# Recognition of an acidic surface on a DUF2442 protein

An aspartate in a loop of the target, a DUF2442 domain-containing protein from Bacteroidota, lay against CDR-H2 of an antibody Fv. Beside it was a patch of isoleucine and tyrosine side chains, bordered by more acidic residues. Every structure and outcome described here was computed, and none was measured.

Target sequence: MNTLERTLSIINVSFKDNSTMILDLSNKRSVYIPLNEFPVIAALTSEERGDFEIIDDEYLSFLEIDEIYSLKELIG

Starting Fv: VH: QVQLVESGGGVVQPGRSLRLSCAASGFTFSDTAMHWVRQAPGKGLEWVALIFKSPDFQYYSDSVKGRFTISRDNSKNTLYLQLKSLRPDDTAVYYCVGENLGSKRGGSPHWGQGTLVTVSS VL: DIQMTQSPSSLSASIGDRVTITCRASRHINNYLNWYQHKPGRAPKLLIYEASNLEAGVPSRFSGSGSGTDFTFTISSLQPEDFATYYCQQSKRLPFAFGGGTKVDIK

Predicted complex (target, then binder):
């Protein structure tokens, strides 16, 4: 049984129905996040939302957004 | 035992350059995102820059963008800050800061002792 | 960027007094707020993390509370060694930001 002491990593990010952000995590689980919880991300076009970087396996950066989101904030 | 030791501070004229170093020991440097934070005399703490574990990703405060460059050499366990086009308001003590230091997730950040940069004519 | 507004900027108090410092975030930051103590010539020292959790080795006279945008830091009975400047710092989103600081002087 693994503890919360293991570091979770972002494996992939995708978007469903322009309303949901899906994070695939290193523990083989996926988190479904309503985009309305992140208004700046929600304001991006579908093309702009696809232009992202996963940094250090735990940060999410979009080309069009100056701020960088942590996994902790995203799943929080 | 975690240690962060900054060096390279000094007195320089406006428009000149300095390079700060931060020697790290007692933890796995290559697994740690690193920051510079400064404090001008009589002022509060100001975040300056971040370099991620992946050295190709850096992030800067607006006050230093285009003038300062953060870098790291993971083989030497050393963090750097190159300060160019220095202004009097860059005068500060510069601190090296490591995120999530220690063996546990969510470990406390560790701060160096600081190095003083004075920019005056 | 998230701005942190800290008040008061300075205060004077006697040994044994209750000291209260407040911090307001320009956006909702949940409980992702830290409190630091900074003494001249020393590195800043983390006292409180995630708004209310005491860092190991920190005396119990220090406490924090709040969530969202409004946060409070309290020293229940001021001691001579508590003369310092105190900072809040948000840790929800990069770039991290510090409050302006509160200088605590012993009267």
């Amino acid at each position: 049984m693994n503890t919360l002491e293991r570091t979770l990593s972002i494996i992939n990010v995708s978007f469903k129905d322009n309303s949901t952000m899906i994070l695939d995590l290193s523990n083989k689980r996926s988190v479904y996040i309503p985009l309305n919880e992140f208004p700046v991300i929600a304001a991006l076009t579908s093309e702009e939302r696809g232009d992202f970087e996963i940094i250090d396996d735990e940060y999410l950066s979009f080309l069009e957004i100056d701020e960088i989101y942590s996994l902790k904030e995203l799943i929080g | 035992q975690v240690q962060l030791v900054e060096s390279g501070g000094g007195v320089v004229q406006p428009g000149r350059s300095l390079r700060l170093s931060c020697a790290a020991s007692g933890f796995t440097f290559s697994d740690t995102a690193m920051h510079w934070v400064r404090q001008a005399p009589g002022k509060g703490l100001e975040w300056v820059a971040l370099i991620f574990k992946s050295p190709d990703f850096q992030y800067y405060s607006d006050s230093v963008k285009g003038r300062f460059t953060i870098s790291r050499d993971n083989s030497k366990n050393t963090l750097y800050l190159q300060l160019k086009s220095l202004r009097p308001d860059d005068t500060a003590v510069y601190y090296c800061v490591g995120e999530n230091l220690g063996s546990k997730r969510g470990g406390s950040p560790h701060w160096g002792q600081g190095t003083l940069v004075t920019v005056s004519s | 960027d998230i701005q942190m507004t800290q008040s008061p900027s300075s205060l004077s108090a006697s040994i044994g007094d209750r000291v209260t410092i407040t911090c307001r975030a320009s956006r909702h930051i949940n409980n992702y707020l830290n409190w630091y103590q900074h003494k001249p010539g020393r590195a800043p020292k983390l006292l409180i993390y995630e708004a209310s959790n005491l860092e190991a080795g920190v005396p119990s006279r220090f406490s924090g509370s709040g969530s969202g945008t409004d946060f409070t830091f309290t020293i229940s009975s001021l001691q001579p060694e508590d003369f310092a400047t105190y900072y809040c710092q948000q840790s929800k989103r990069l770039p991290f930001a510090f409050g302006g600081g509160t200088k605590v002087d012993i009267k």

Residues are numbered sequentially along each chain, and those marked VH or VL belong to the binder. The aspartate was target D56, and the patch comprised target I55, Y59 and I68. A script chose the edits and applied them to the running best, initially the starting Fv.

## CDR-H2 at the aspartate loop

Trial 1 made VH F52Y, and the predicted call was worse. VH F52 had rested against target I55, D56, Y59 and I68, whereas the tyrosine variant could not be placed with confidence. The added hydroxyl may have been hard to accommodate in that largely nonpolar setting. The edit was dropped.

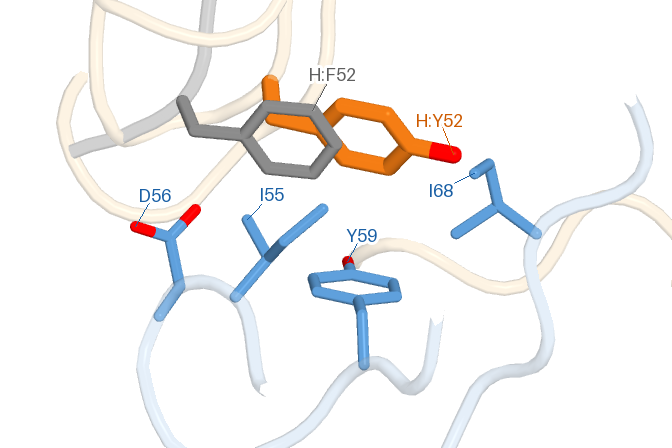
VH F52Y, with the old side chain in gray, the new one in orange, and target I55, D56, Y59 and I68 in blue. Each close-up shows one of several predicted models, with close polar atoms joined by dashes; the description keeps to bonds found in a majority of the models.

In trial 2, the model suggested that VH S54Y hindered recognition of the target. The serine had hydrogen-bonded to target D56 through its backbone and its hydroxyl, and the variant had no reliable pose. Tyrosine carries its hydroxyl much farther from the main chain, so it probably could not reproduce that close grip. The starting Fv remained the running best.

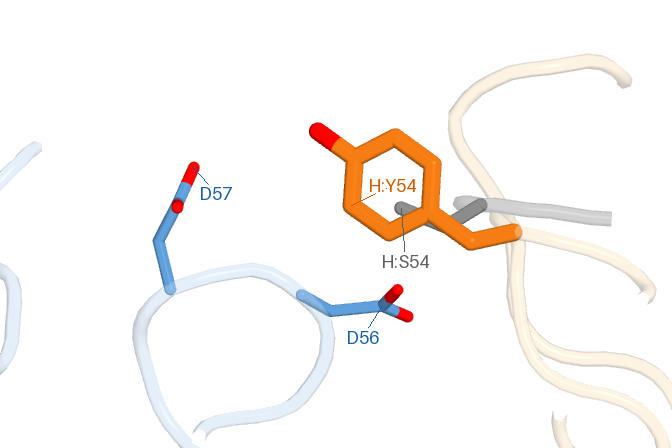
VH S54Y beside target D56 and D57.

## CDR-L3 and CDR-H2 around the hydrophobic patch

Trial 3 paired VH A33S with VL K92F, and here predicted binding rose greatly. VH position 33 had no steady contact before or after. VL K92 had lain against target E73, and the phenylalanine kept that contact while adding a hydrogen bond from its backbone to target S70.

The pose shifted. VH Y59 traded its hydrogen bond to the target D66 backbone for packing against target E67, VL N30 bonded to the target G76 backbone, and the VL S91 backbone bonded to target K72. Salt bridges from VL R27 to target E67 and from VL E50 to target K72 were lost. A better overall seating may explain the gain, but neither edit was tested alone. Both were carried forward.

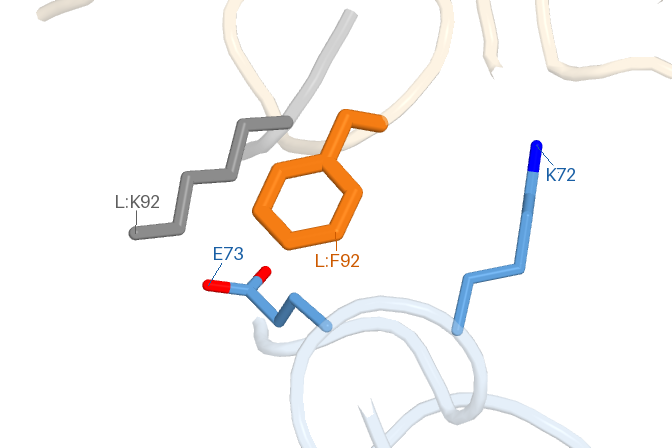
VL K92F beside target K72 and E73.

Trial 4 introduced VH K53Y, and predicted affinity went sharply down. The lysine had leaned on target D56 and hydrogen-bonded to it through its backbone, while the variant yielded no trustworthy pose. Replacing a flexible, positive side chain with a bulky neutral ring plausibly suited this acidic loop poorly. The lysine was retained.

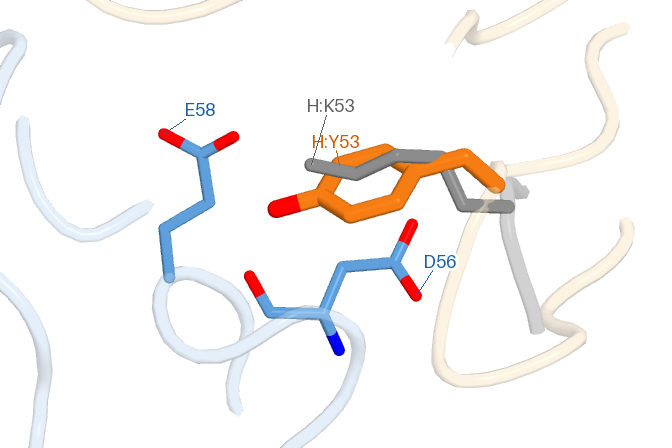
VH K53Y laid onto the earlier design's pose, with target D56 and E58.

For trial 5, VH F57I, the computed verdict was worse. The phenylalanine had spanned target E53 and I55, but isoleucine reached only I55. As the pose shifted, VH S33 gained a hydrogen bond to target D56, VH S54 lost its side-chain bond to that residue, and VH Y59 left target E67. The broad ring seemed to seat the loop better than a shorter, branched side chain, and it stayed.

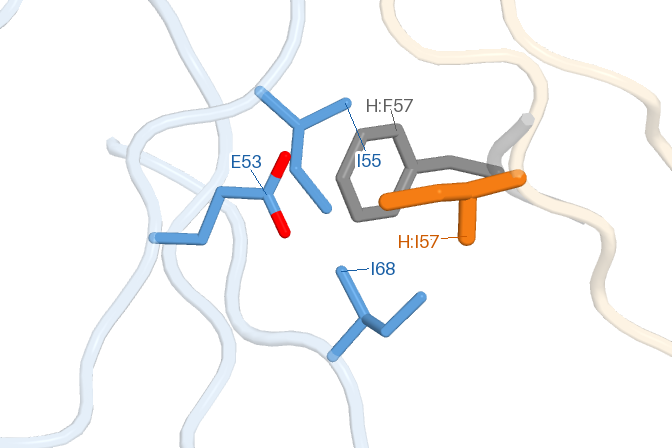
VH F57I with target E53, I55 and I68.

In trial 6, modelling suggested that VH F52M severely hindered recognition. The ring's packing against target I55, D56, Y59 and I68 gave way to an uncertain pose. Methionine is nonpolar but flexible, which implied that hydrophobicity alone was insufficient here. The edit was rejected.

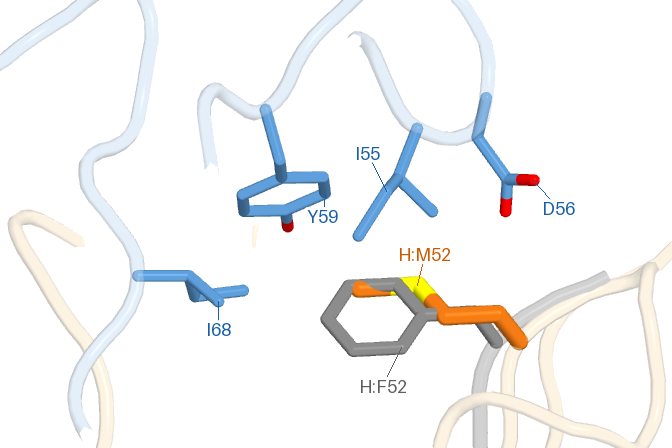
VH F52M with target I55, D56, Y59 and I68.

Trial 7 made VL R93K, which raised predicted binding. Arginine and lysine alike formed salt bridges with target E67 and E73 and packed against E73. A positive charge suited that acidic pair, but the unchanged contacts did not explain the preference for lysine. The edit joined the running best.

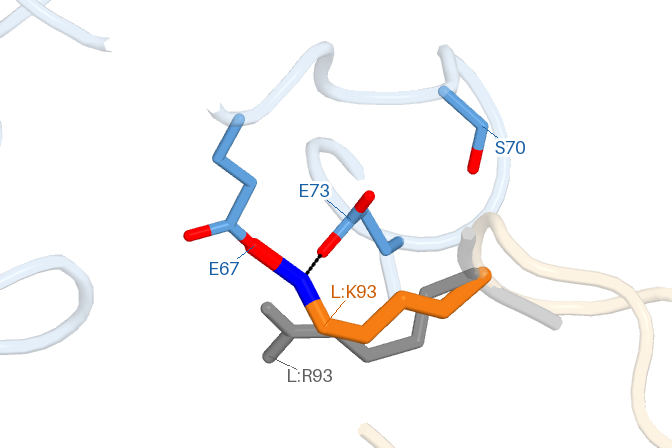
VL R93K with target E67, S70 and E73.

## The target's N-terminus and the neighbouring patch

With VL F96P in trial 8, predicted affinity stayed about level. The phenylalanine had touched target M1 and N2, whereas proline made no steady contact, and the salt bridge from VH K65 to target D66 also disappeared. These contacts apparently contributed little on balance. The running best was unchanged.

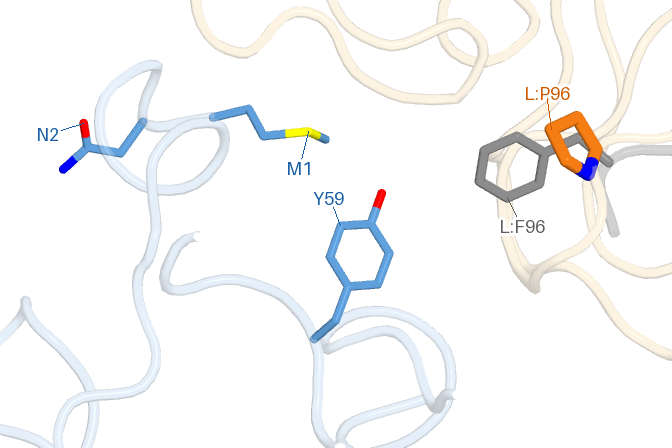
VL F96P with target M1, N2 and Y59.

Trial 9 combined VH F52L, VL Y49K and VL S91A, and the predicted call was far worse. Beforehand, VH F52 had covered the hydrophobic patch, VL Y49 had met target L4, and the VL S91 backbone had bonded to target K72. Afterward, no dependable pose emerged. Loss of the VH F52 ring was a plausible cause given trial 6, but its effect could not be separated from the others. None of the edits was kept.

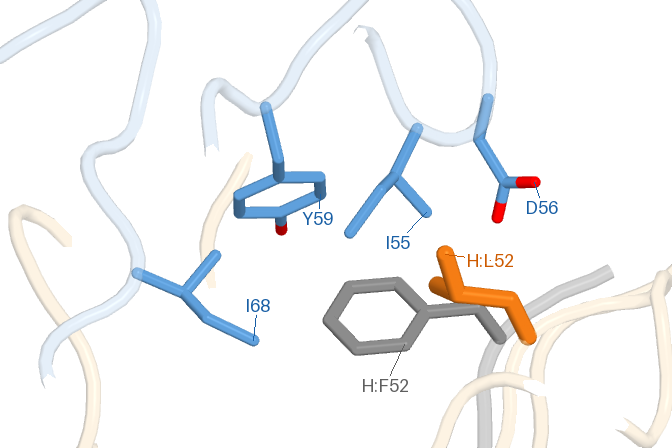
VH F52L laid onto the earlier design's pose, with target I55, D56, Y59 and I68.

In trial 10, the model indicated that VL L94F impaired recognition. Both side chains packed against target Y59 and I68, but with phenylalanine the pose shifted and VL F92 lost the contact it then had with target K72. The larger ring may have displaced CDR-L3 without reaching any new partner. Leucine stayed.

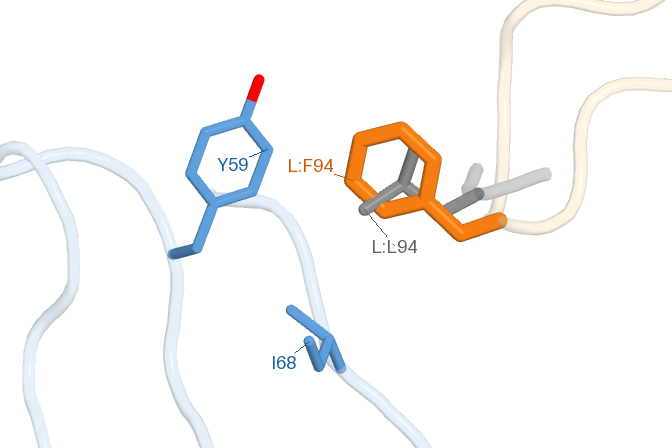
VL L94F with target Y59 and I68.

## The loops around target K72 and the acidic rim

Trial 11 brought together VH P109G, VL F92K and VL F96L, and here predicted binding fell steeply. VH P109 had contacted target M1 and T3, and VL F96 had contacted target M1 and N2. Neither replacement held a steady contact. VL K92 preserved the backbone bond to target S70 and the packing against target K72 and E73, but the pose moved and VL K93 lost its salt bridge to target E67.

A lysine beside target K72 might have introduced repulsion, and glycine might have loosened CDR-H3. The trial could not distinguish these possibilities, and the set was discarded.

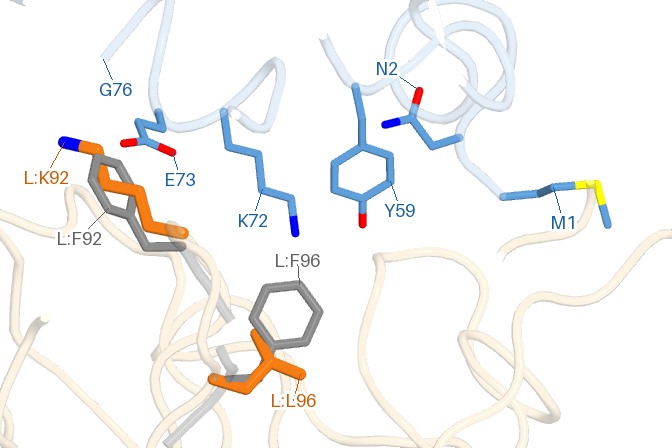
VL F92K and VL F96L with target M1, N2, Y59, K72, E73 and G76.

Trial 12 made VH N100T, VL Y32L and VL N34I, and computed affinity went down. VH position 100 had no steady contact in either form. VL L32 still lay against target K72, as the tyrosine had, while VL I34 lost the asparagine's glancing touch on target M1 and T3. In the shifted pose, target K72 lost its bond to the VL S91 backbone and its packing with VL F92. A looser hold on that lysine may have mattered, though no single edit could be blamed. The running best stood.

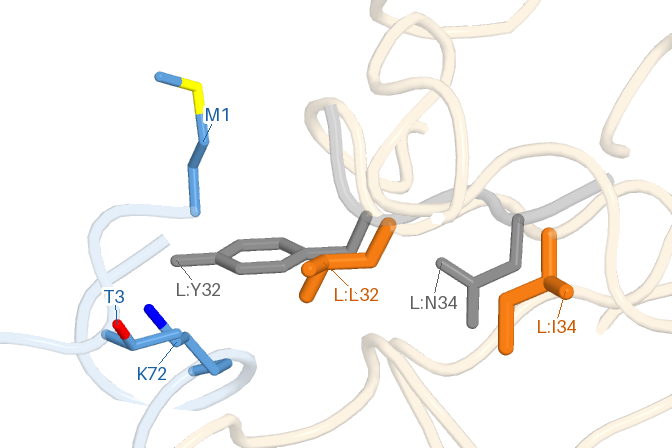
VL Y32L and VL N34I with target M1, T3 and K72.

Trial 13 repeated VH F52Y on the current running best, and the modelled verdict was far worse. The Fv adopted a different pose. Where phenylalanine had met target I55, D56, Y59 and I68, tyrosine lay against target V40, I65 and D66 and hydrogen-bonded to the D66 backbone. As in trial 1, the result was consistent with a hydroxyl fitting poorly at the original patch. Phenylalanine was retained.

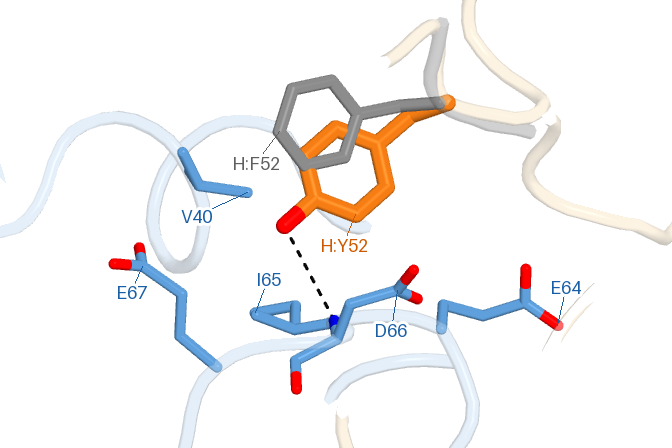
VH F52Y with the old binder laid onto the new pose, showing target V40, E64, I65, D66 and E67.

In trial 14, VH Q58K, VL F92K and VL K93R together were predicted to hinder recognition severely. VH Q58 had only grazed target I68, VL F92 had engaged target S70, K72 and E73, and VL K93 had bridged target E67 and E73. The variant could not be positioned reliably. Arginine at VL 93 had already fared worse than lysine, and VL F92K had also featured in trial 11, so both reversions were suspects, with unknown shares. All three edits were dropped.

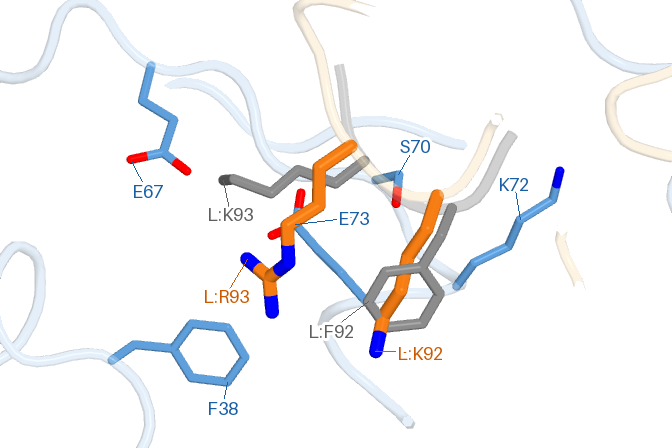
VL K93R and VL F92K laid onto the earlier design's pose, with target F38, E67, S70, K72 and E73.

Trial 15 combined VH G106N, VH S108F and VL S91L, and here predicted binding rose. Neither VH position made steady contact before or after, and VL L91 kept the serine's backbone hydrogen bond to target K72, an interaction that needs no side-chain hydroxyl. The pose shifted, but the contacts did not explain the gain or single out an edit. All three were carried forward.

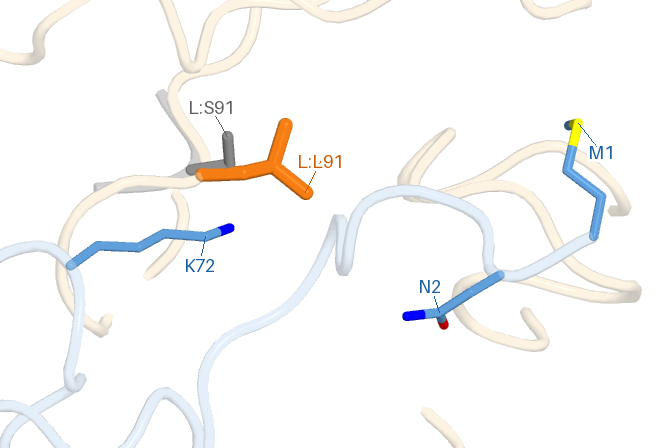
VL S91L with target M1, N2 and K72.

## The assembled interface

The design from trial 15 was the overall best, with far better predicted binding than the start. It carried VH A33S, G106N and S108F together with VL S91L, K92F and R93K, and its interface was modelled with confidence.

Final Fv: VH: QVQLVESGGGVVQPGRSLRLSCAASGFTFSDTSMHWVRQAPGKGLEWVALIFKSPDFQYYSDSVKGRFTISRDNSKNTLYLQLKSLRPDDTAVYYCVGENLGSKRNGFPHWGQGTLVTVSS VL: DIQMTQSPSSLSASIGDRVTITCRASRHINNYLNWYQHKPGRAPKLLIYEASNLEAGVPSRFSGSGSGTDFTFTISSLQPEDFATYYCQQLFKLPFAFGGGTKVDIK

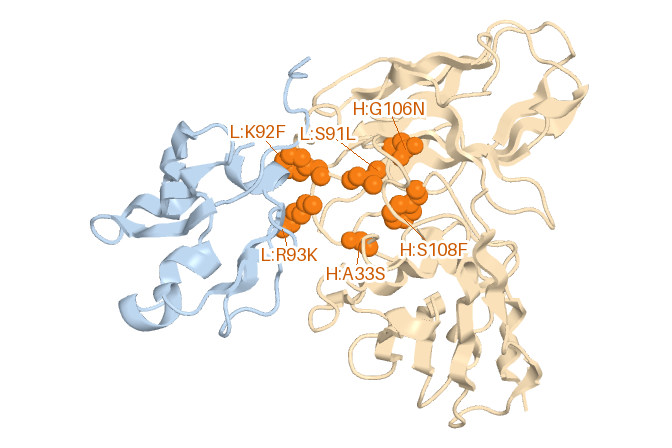
The whole final complex, with the target in pale blue, the binder in pale orange, and side chains that differ from the start as orange spheres.

At the hydrophobic patch, the predictions favored closely fitted nonpolar side chains: phenylalanine at VH 52 and VH 57, and leucine at VL 94. At target D56, they favored lysine at VH 53 and a small hydrogen-bonding serine at VH 54. The acidic rim was best met by positive charge, with lysine preferred to arginine at VL 93. VH R105 also paired with target E58 in the final model, though it was never varied. Around target K72 and E73, the favored designs had aromatic residues at VL 32 and VL 92 and backbone hydrogen bonds from CDR-L3, on evidence from combined edits only.

The predictions argued against adding a hydroxyl to VH F52 or removing its ring, shortening VH F57 to isoleucine, placing tyrosine at VH 53 or VH 54, and enlarging VL L94 to phenylalanine.